Binder design review: endoribonuclease YbeY

The target was endoribonuclease YbeY from Bdellovibrionota.

Target sequence: MQSYHKNYLVLLQKQLLVMDQWIKKKINSPDMTMDISITLCGERKIRSLNTKYRQKKQITDVLSFPLEENPMTLLKKKALPFPILCLGDIFICKEVARKQAKAFKLSVAEEMIYLGVHGLLHLLGYDHEKNAHQAAVMFKEEEVITNKIF

Starting minibinder sequence: MPKPETSEEFYEAFRRAYEKALARGDRELAEFFRVMMEAAKRTDGKRIERLAERFAPPPIEELL

Co-folded model of the target and the binder:
Amino acid sequence: MQSYHKNYLVLLQKQLLVMDQWIKKKINSPDMTMDISITLCGERKIRSLNTKYRQKKQITDVLSFPLEENPMTLLKKKALPFPILCLGDIFICKEVARKQAKAFKLSVAEEMIYLGVHGLLHLLGYDHEKNAHQAAVMFKEEEVITNKIF
Amino acid sequence: MPKPETSEEFYEAFRRAYEKALARGDRELAEFFRVMMEAAKRTDGKRIERLAERFAPPPIEELL
Repeated sequence: MQSYHKNYLVLLQKQLLVMDQWIKKKINSPDMTMDISITLCGERKIRSLNTKYRQKKQITDVLSFPLEENPMTLLKKKALPFPILCLGDIFICKEVARKQAKAFKLSVAEEMIYLGVHGLLHLLGYDHEKNAHQAAVMFKEEEVITNKIF
Repeated sequence: MPKPETSEEFYEAFRRAYEKALARGDRELAEFFRVMMEAAKRTDGKRIERLAERFAPPPIEELL
């Protein structure tokens, strides 16, 4: 528990910076302020969230709760010179992340970075399960973002 | 076929999947594998394996 939490906190700062820069480039608005929450939680908490809000009783690796229905539409308006946009909340299950990191031969901190980036794209409305085109789009963006963090 | 581990092995696996998707006439799936081939040129095999795991829905999974 000790070393991987500390390693993730170090990477989390870079993750948030890279994600913010990526969003600003996508919307061509360098002055906008983005507010995103990433919370590490346990299996009990993430199952409770999944049940309450997604009507699923399964433990999962990451859940995203957007505050905006159409965040990319709002971001593209460019009507406000200095807007603040609260994107929403990302919850990462520590125990699932640990198991997945072992399976992929990654550090737990690296796996949490992947889950956080995946969660961000879901907050923005990306959906890799819709069709192959959406999967290609989302894969490319995750690869671009994670390569800038690692 | 052994599981890919290096970026070069992933590139080859994605290239074969791309050709299979083209042979099926599935242009969207072929484009997906073309994007993955390009990613394999600039991203190491460990990262490609992790990224690809999230994007293997049934039609993509059948070709890998």

Every structure and binding outcome described here was computed, not measured.

Variant 1. With E28G and E49K in place, the binder was predicted to outperform the starting design. In the binder's second helix, E28 had grazed the target's N131, A132 and H133, while glycine only brushed A132. Position 49, in the third helix, stayed at the edge of the target's F104. These faint contacts did not explain the gain, and neither swap was tested alone. Both were carried forward as the running best.

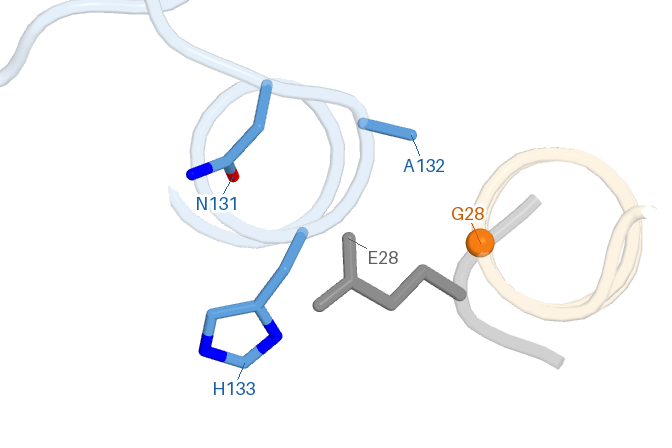
E28G near the target's N131, A132 and H133, with the old side chain in gray, the new one in orange and target residues in blue. Here and below, any dashes link polar atoms that lie close in one sampled model; only those that persist from model to model count as bonds in the text.

Variant 2. For R50I, predicted binding was lower than for the running best. The binder's R50, in the third helix, had lain against the target's F104, L106 and Y114 and formed a salt bridge with E111. Arginine suits such a site because its long stem can cover hydrophobic groups while its tip reaches an acid. Isoleucine lacks both the reach and the charge, and no reliable bound structure emerged. R50 stayed.

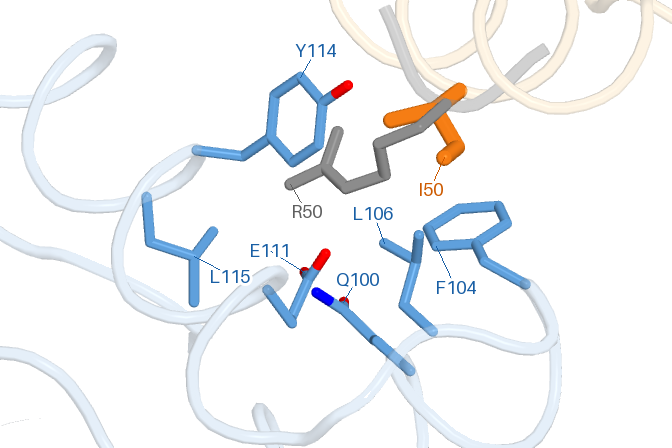
R50I with the target's F104, L106, E111 and Y114.

Variant 3. R47Y seemed to hurt binding in the predictions. The third-helix arginine had rested on the target's Y114 and F150 and hydrogen-bonded to N147. Tyrosine kept Y114 but otherwise turned to L106 and a hydrogen bond with E110, while the binder's K49 settled against F104. The new contacts apparently did not make up for those lost at F150 and N147, and the swap was dropped.

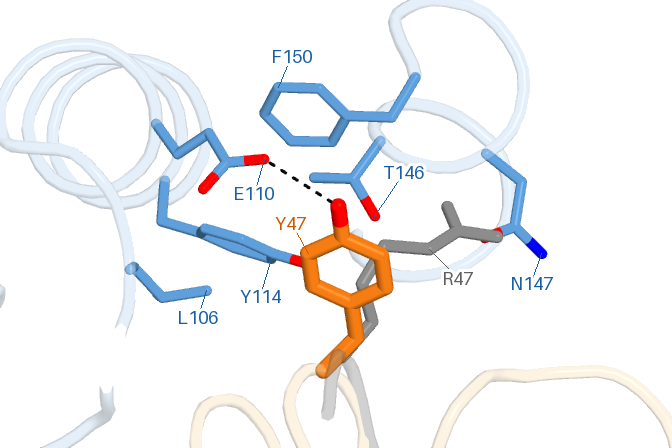
R47Y among the target's L106, E110, Y114, N147 and F150.

Variant 4. With E53L and I60L, the modelled binder outperformed the running best. Position 53, in the third helix, lay against the target's F104 before and after, and the binder's K49 also closed on that ring. Position 60, in the binder's tail, had no persistent contact in either form. Leucine is a more natural partner than glutamate for an aromatic ring, which makes E53L a plausible but unisolated source of the gain. Both swaps joined the running best.

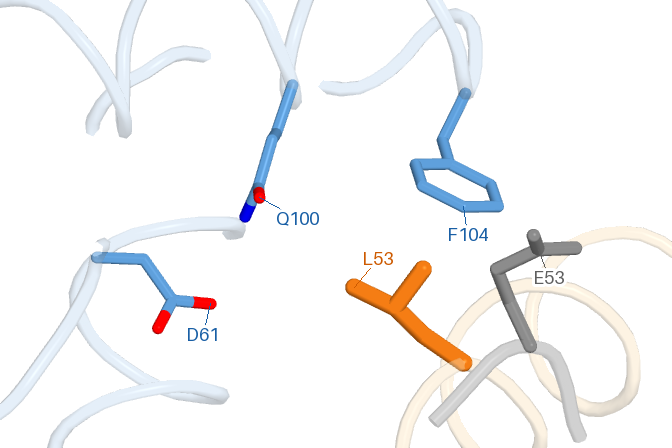
E53L beside the target's D61, Q100 and F104.

Variant 5. For R47K with L53N, computed binding was lower. Lysine at binder position 47 kept the target's F150 but lost Y114, perhaps because it lacks arginine's flat guanidinium group. Asparagine at 53 still met F104, though with a more polar surface, and the binder's R42 no longer leaned on E143. Either swap could have been responsible, and neither was kept.

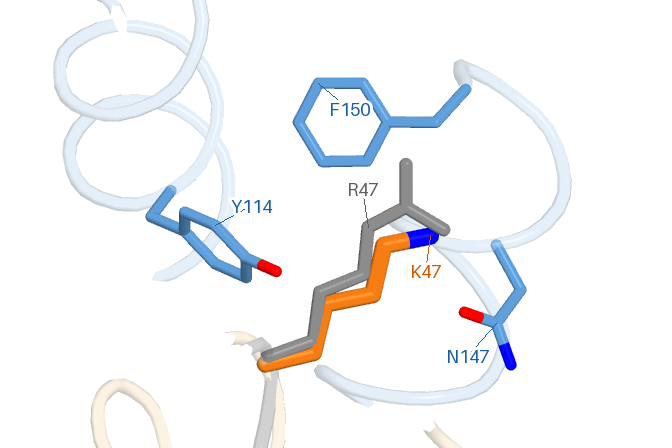
R47K with the target's Y114, N147 and F150.

Variant 6. R50K appeared to hurt predicted binding badly. Where the binder's arginine had covered the target's F104, L106 and Y114 and paired with E111, lysine gave no dependable docked arrangement. Positive charge alone was evidently insufficient. Together with R50I, this suggested that the site depended on arginine's length and broad, hydrogen-bonding tip. R50 was retained.

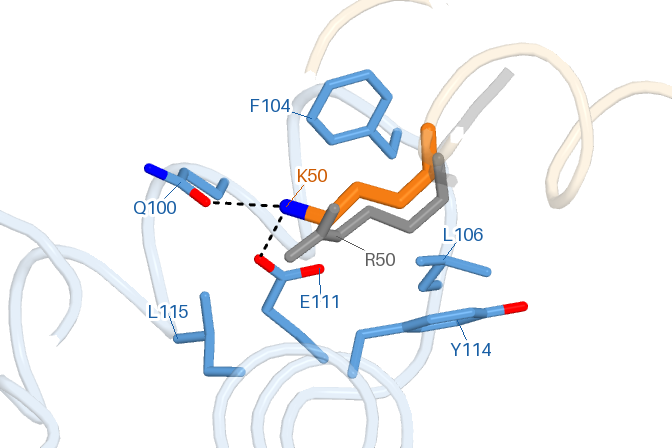
R50K with the target's F104, L106, E111 and Y114.

Variant 7. With K41E in place, the binder roughly matched the running best in the predictions. Neither residue at this second-helix position held a contact with the target, which probably explains why reversing the charge mattered so little. The swap was not adopted.

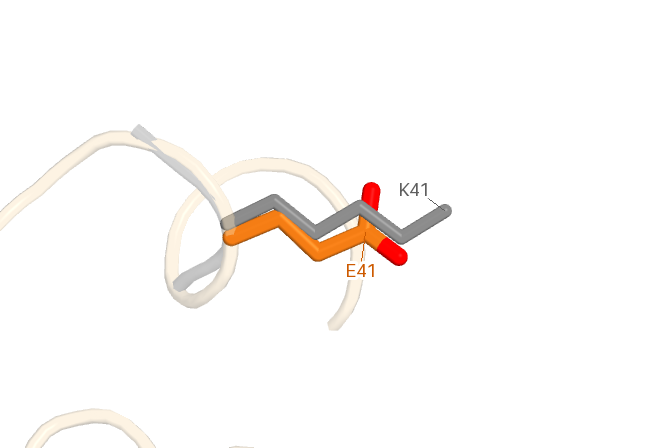
K41E, with no target residue close enough to be drawn.

Variant 8. For V35R with L53R, predicted binding was far lower. The binder's V35, in the second helix, had sat against the target's A136, whereas arginine only skimmed A136 and V137. R53 kept F104 and added a hydrogen bond to Q100. Elsewhere, the binder's R42 came close to the like-charged K140, its A39 lost E143, and its T43 lost a hydrogen bond to N147. Its R47 gave up F150 for hydrogen bonds to Y114 and T146. The pair seemed to unsettle the interface broadly and was discarded.

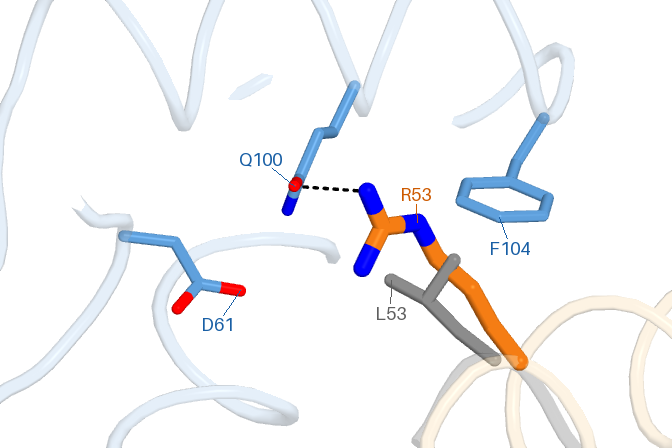
L53R beside the target's D61, Q100 and F104.

Variant 9. F10H seemed to hurt binding as modelled. This position in the binder's first helix had no lasting target contact with either side chain, so the interface offered no explanation. The more polar histidine may have supported the binder's own fold less well. F10 stayed.

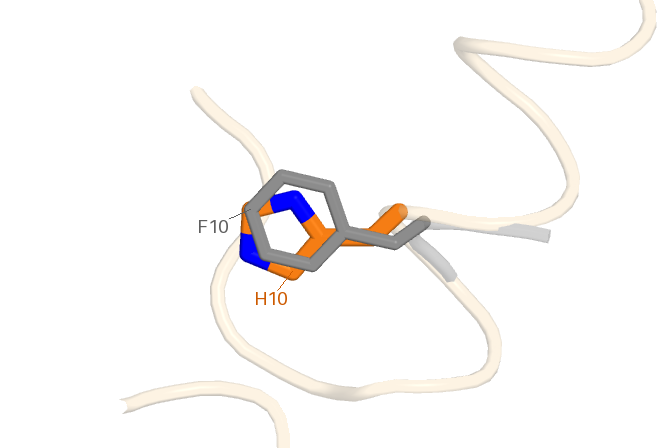
F10H, with no target residue near enough to be shown.

Variant 10. With L51Q in place, the binder was predicted to outperform the running best by a wide margin. Leucine in the third helix had touched the target's Y114 and F139 along with the acidic E142 and E143, and glutamine kept only the aromatic pair. The binder's second helix also resettled: L29 met A132, and E31 met A136 and hydrogen-bonded to H133. Meanwhile V35 left A136, and A39 and R42 stopped pressing against E143, although R42 kept its salt bridge. A polar side chain may have been easier to accommodate near the acids, allowing a better overall fit. L51Q was carried forward.

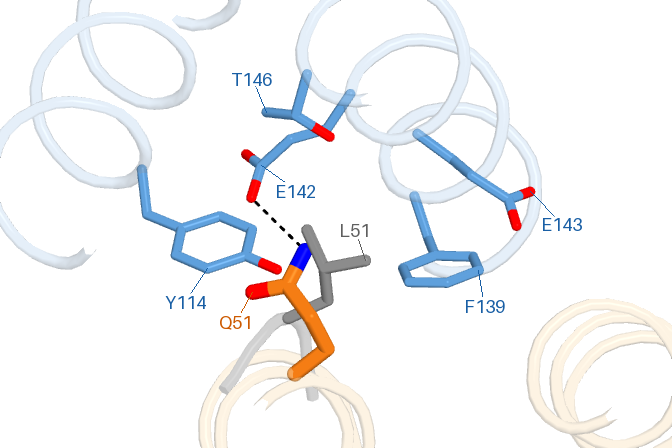
L51Q among the target's Y114, F139, E142 and E143.

Variant 11. For V35I with R42A, modelled binding was far lower. Isoleucine at binder position 35 added the target's A136 to valine's contacts with F139 and K140. Alanine at 42, further along the same helix, lost the salt bridge to E143 and made no regular contact. The binder's Q51 gained a hydrogen bond to E143, but its E31 let go of H133 and A136. Extra bulk at 35 or the missing arginine could each have contributed, and both swaps were dropped.

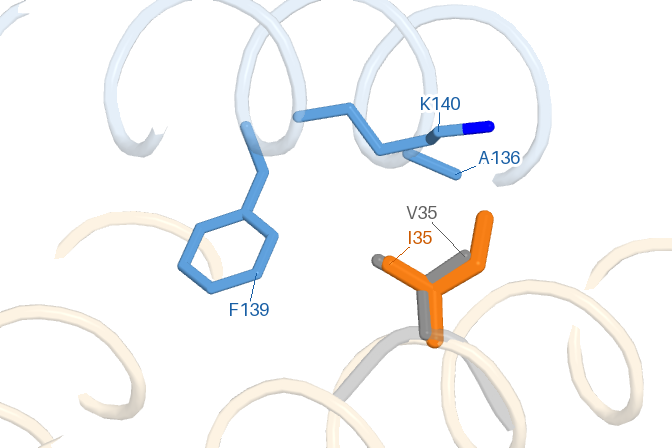
V35I against the target's A136, F139 and K140.

Variant 12. R54Y appeared to do serious harm to predicted binding. The third-helix arginine had formed a salt bridge with the target's D61 and had both rested on and hydrogen-bonded to H118. Tyrosine touched D61, L115 and H118 and hydrogen-bonded to D61, but the charge pairing and the bond to H118 were gone. The binder's E31 also lost H133 and A136, while its V35 regained A136 and its K46 moved from K105 to L106. A neutral ring was apparently a poor substitute at this polar site, so R54 remained.

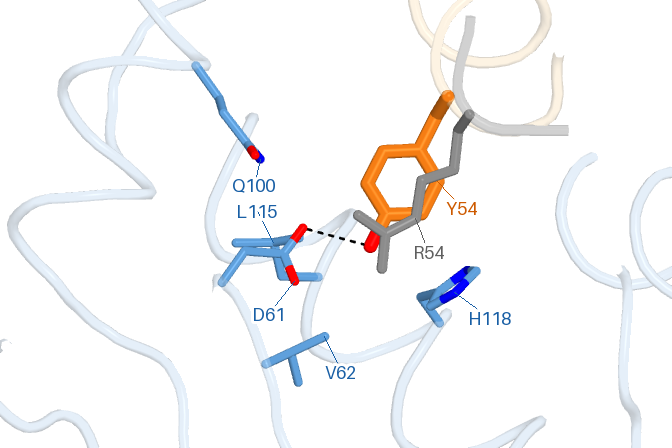
R54Y with the target's D61, L115 and H118.

Variant 13. With K46R, the binder about matched the running best in computed binding. Lysine, early in the third helix, had lain along the target's K105. Arginine kept that contact, reached L106 and hydrogen-bonded to the K105 backbone. The additions brought no clear benefit, suggesting that either basic residue served here. K46 was kept.

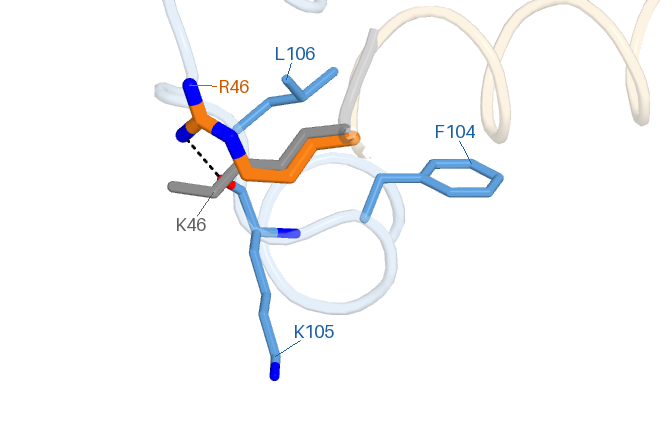
K46R beside the target's F104, K105 and L106.

Variant 14. For R42L with F55V, predicted binding was far lower, and the binder could not be placed on the target with confidence. Its R42 had paired with the target's E143, and its F55, in the third helix, had nestled among H118, H128, M138, F139 and E142. Leucine cannot form a salt bridge, and valine was probably too small to fill the ring's space. Their separate costs were unknown, and neither was kept.

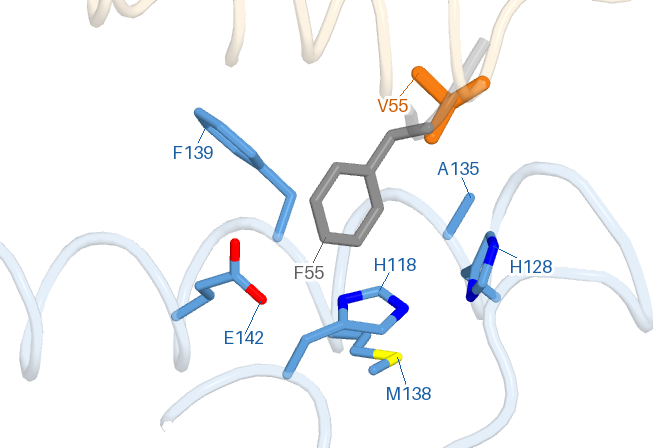
F55V laid onto the earlier design's pose, with the target's H118, H128, M138, F139 and E142.

Variant 15. V35R, this time alone, seemed to hurt predicted binding. Arginine retained the binder valine's contacts with the target's F139 and K140 and added A136, but it put a positive charge next to K140. Repulsion, perhaps with crowding, was a likely cause. It may also have contributed in variant 8, although the background differed there. The swap was rejected.

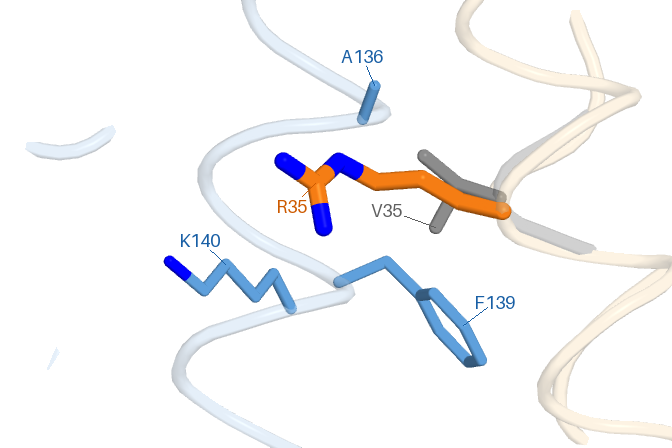
V35R against the target's A136, F139 and K140.

Variant 16. With V35A in place, the binder was predicted to be about level with the running best. Alanine still reached the target's F139 and K140, so a small side chain seemed sufficient. The binder's E31 gained a salt bridge to K140. Its R42 lost the one to E143, which instead met the binder's A39 and hydrogen-bonded to Q51. The R42 salt bridge thus looked dispensable, at least when other contacts compensated. V35 stayed.

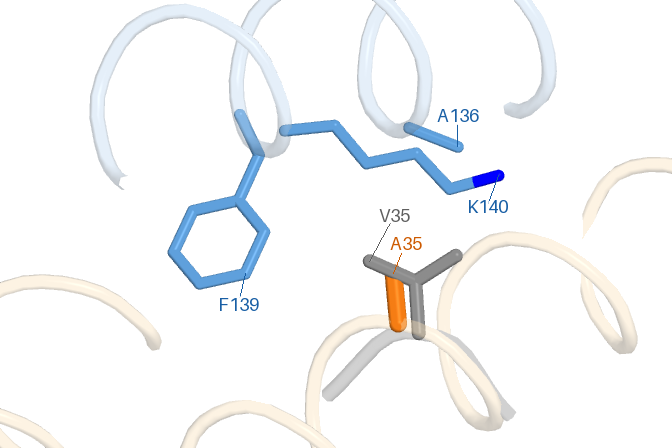
V35A against the target's A136, F139 and K140.

Variant 17. For E31K with K49L, computed binding was lower. Lysine at binder position 31 still touched the target's H133 and A136 but lacked glutamate's hydrogen bond to H133, and the binder's V35 lost K140. Leucine at 49 sat more fully against F104 than lysine had. The lost hydrogen bond and an added positive charge in the vicinity of K140 were plausible causes, though the swaps were not separated. Neither was carried forward.

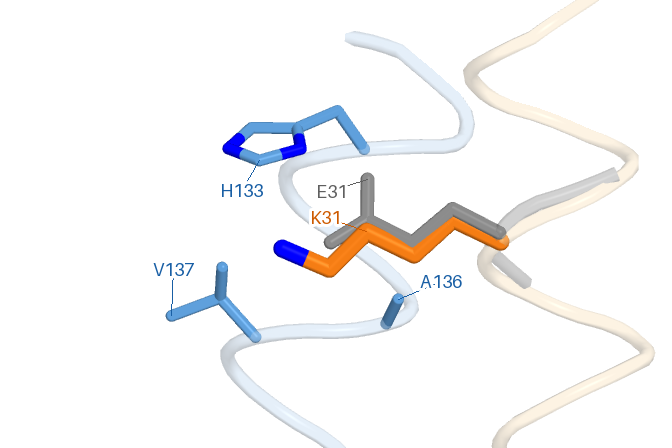
E31K near the target's H133, A136 and V137.

Variant 18. A39Y seemed to make little difference to predicted binding. Alanine in the binder's second helix had touched the target's F139. Tyrosine kept that contact and extended to E143, while the binder's R47 lost Y114. There was evidently room for a ring, but the gain and loss may have cancelled, and A39 was retained.

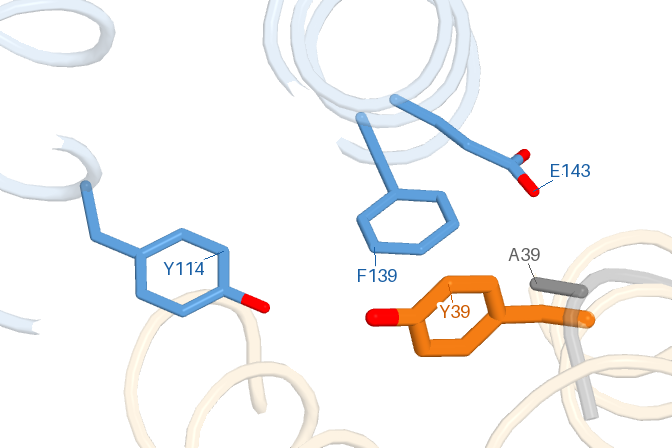
A39Y with the target's Y114, F139 and E143.

The best design overall was variant 10, which carried E28G, E49K, L51Q, E53L and I60L. It was predicted to bind far better than the starting design, with a confidently modelled interface.

Final sequence: MPKPETSEEFYEAFRRAYEKALARGDRGLAEFFRVMMEAAKRTDGKRIKRQALRFAPPPLEELL

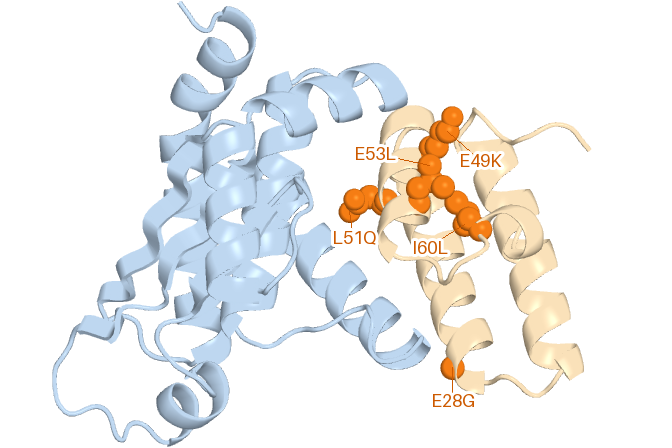
The final complex, with the target in pale blue, the binder in pale orange and the side chains that differ from the start as orange spheres.

On the binder's third helix, the predictions favored arginines that combined packing with charge pairing: R47 across the target's Y114 and F150 and paired with E110, R50 across F104, L106 and Y114 and paired with E111, and R54 between D61 and H118. Glutamine was strongly preferred to leucine at binder position 51, beside the target's Y114 and F139. The favored design also had L53 against the target's F104 and the F55 ring among H118, H128, M138, F139 and E142, although neither position was changed alone.

On the second helix, the predictions favored a largely nonpolar face, with the binder's L29 and F32 over the target's A132, A135 and A136, and its V35, M36 and A39 around F139. Valine or alanine served at 35. The binder's E31 and R42 flanked this face, bonding to the target's H133 and E143, with support only from paired swaps. Binder positions 39, 41 and 46 tolerated the substitutions tried.

The predictions argued against replacing the binder's R47, R50 or R54, and at 50 even lysine was a poor substitute. They also disfavored arginine at 35 beside the target's K140, and histidine in place of the binder's F10, although that position lay away from the interface.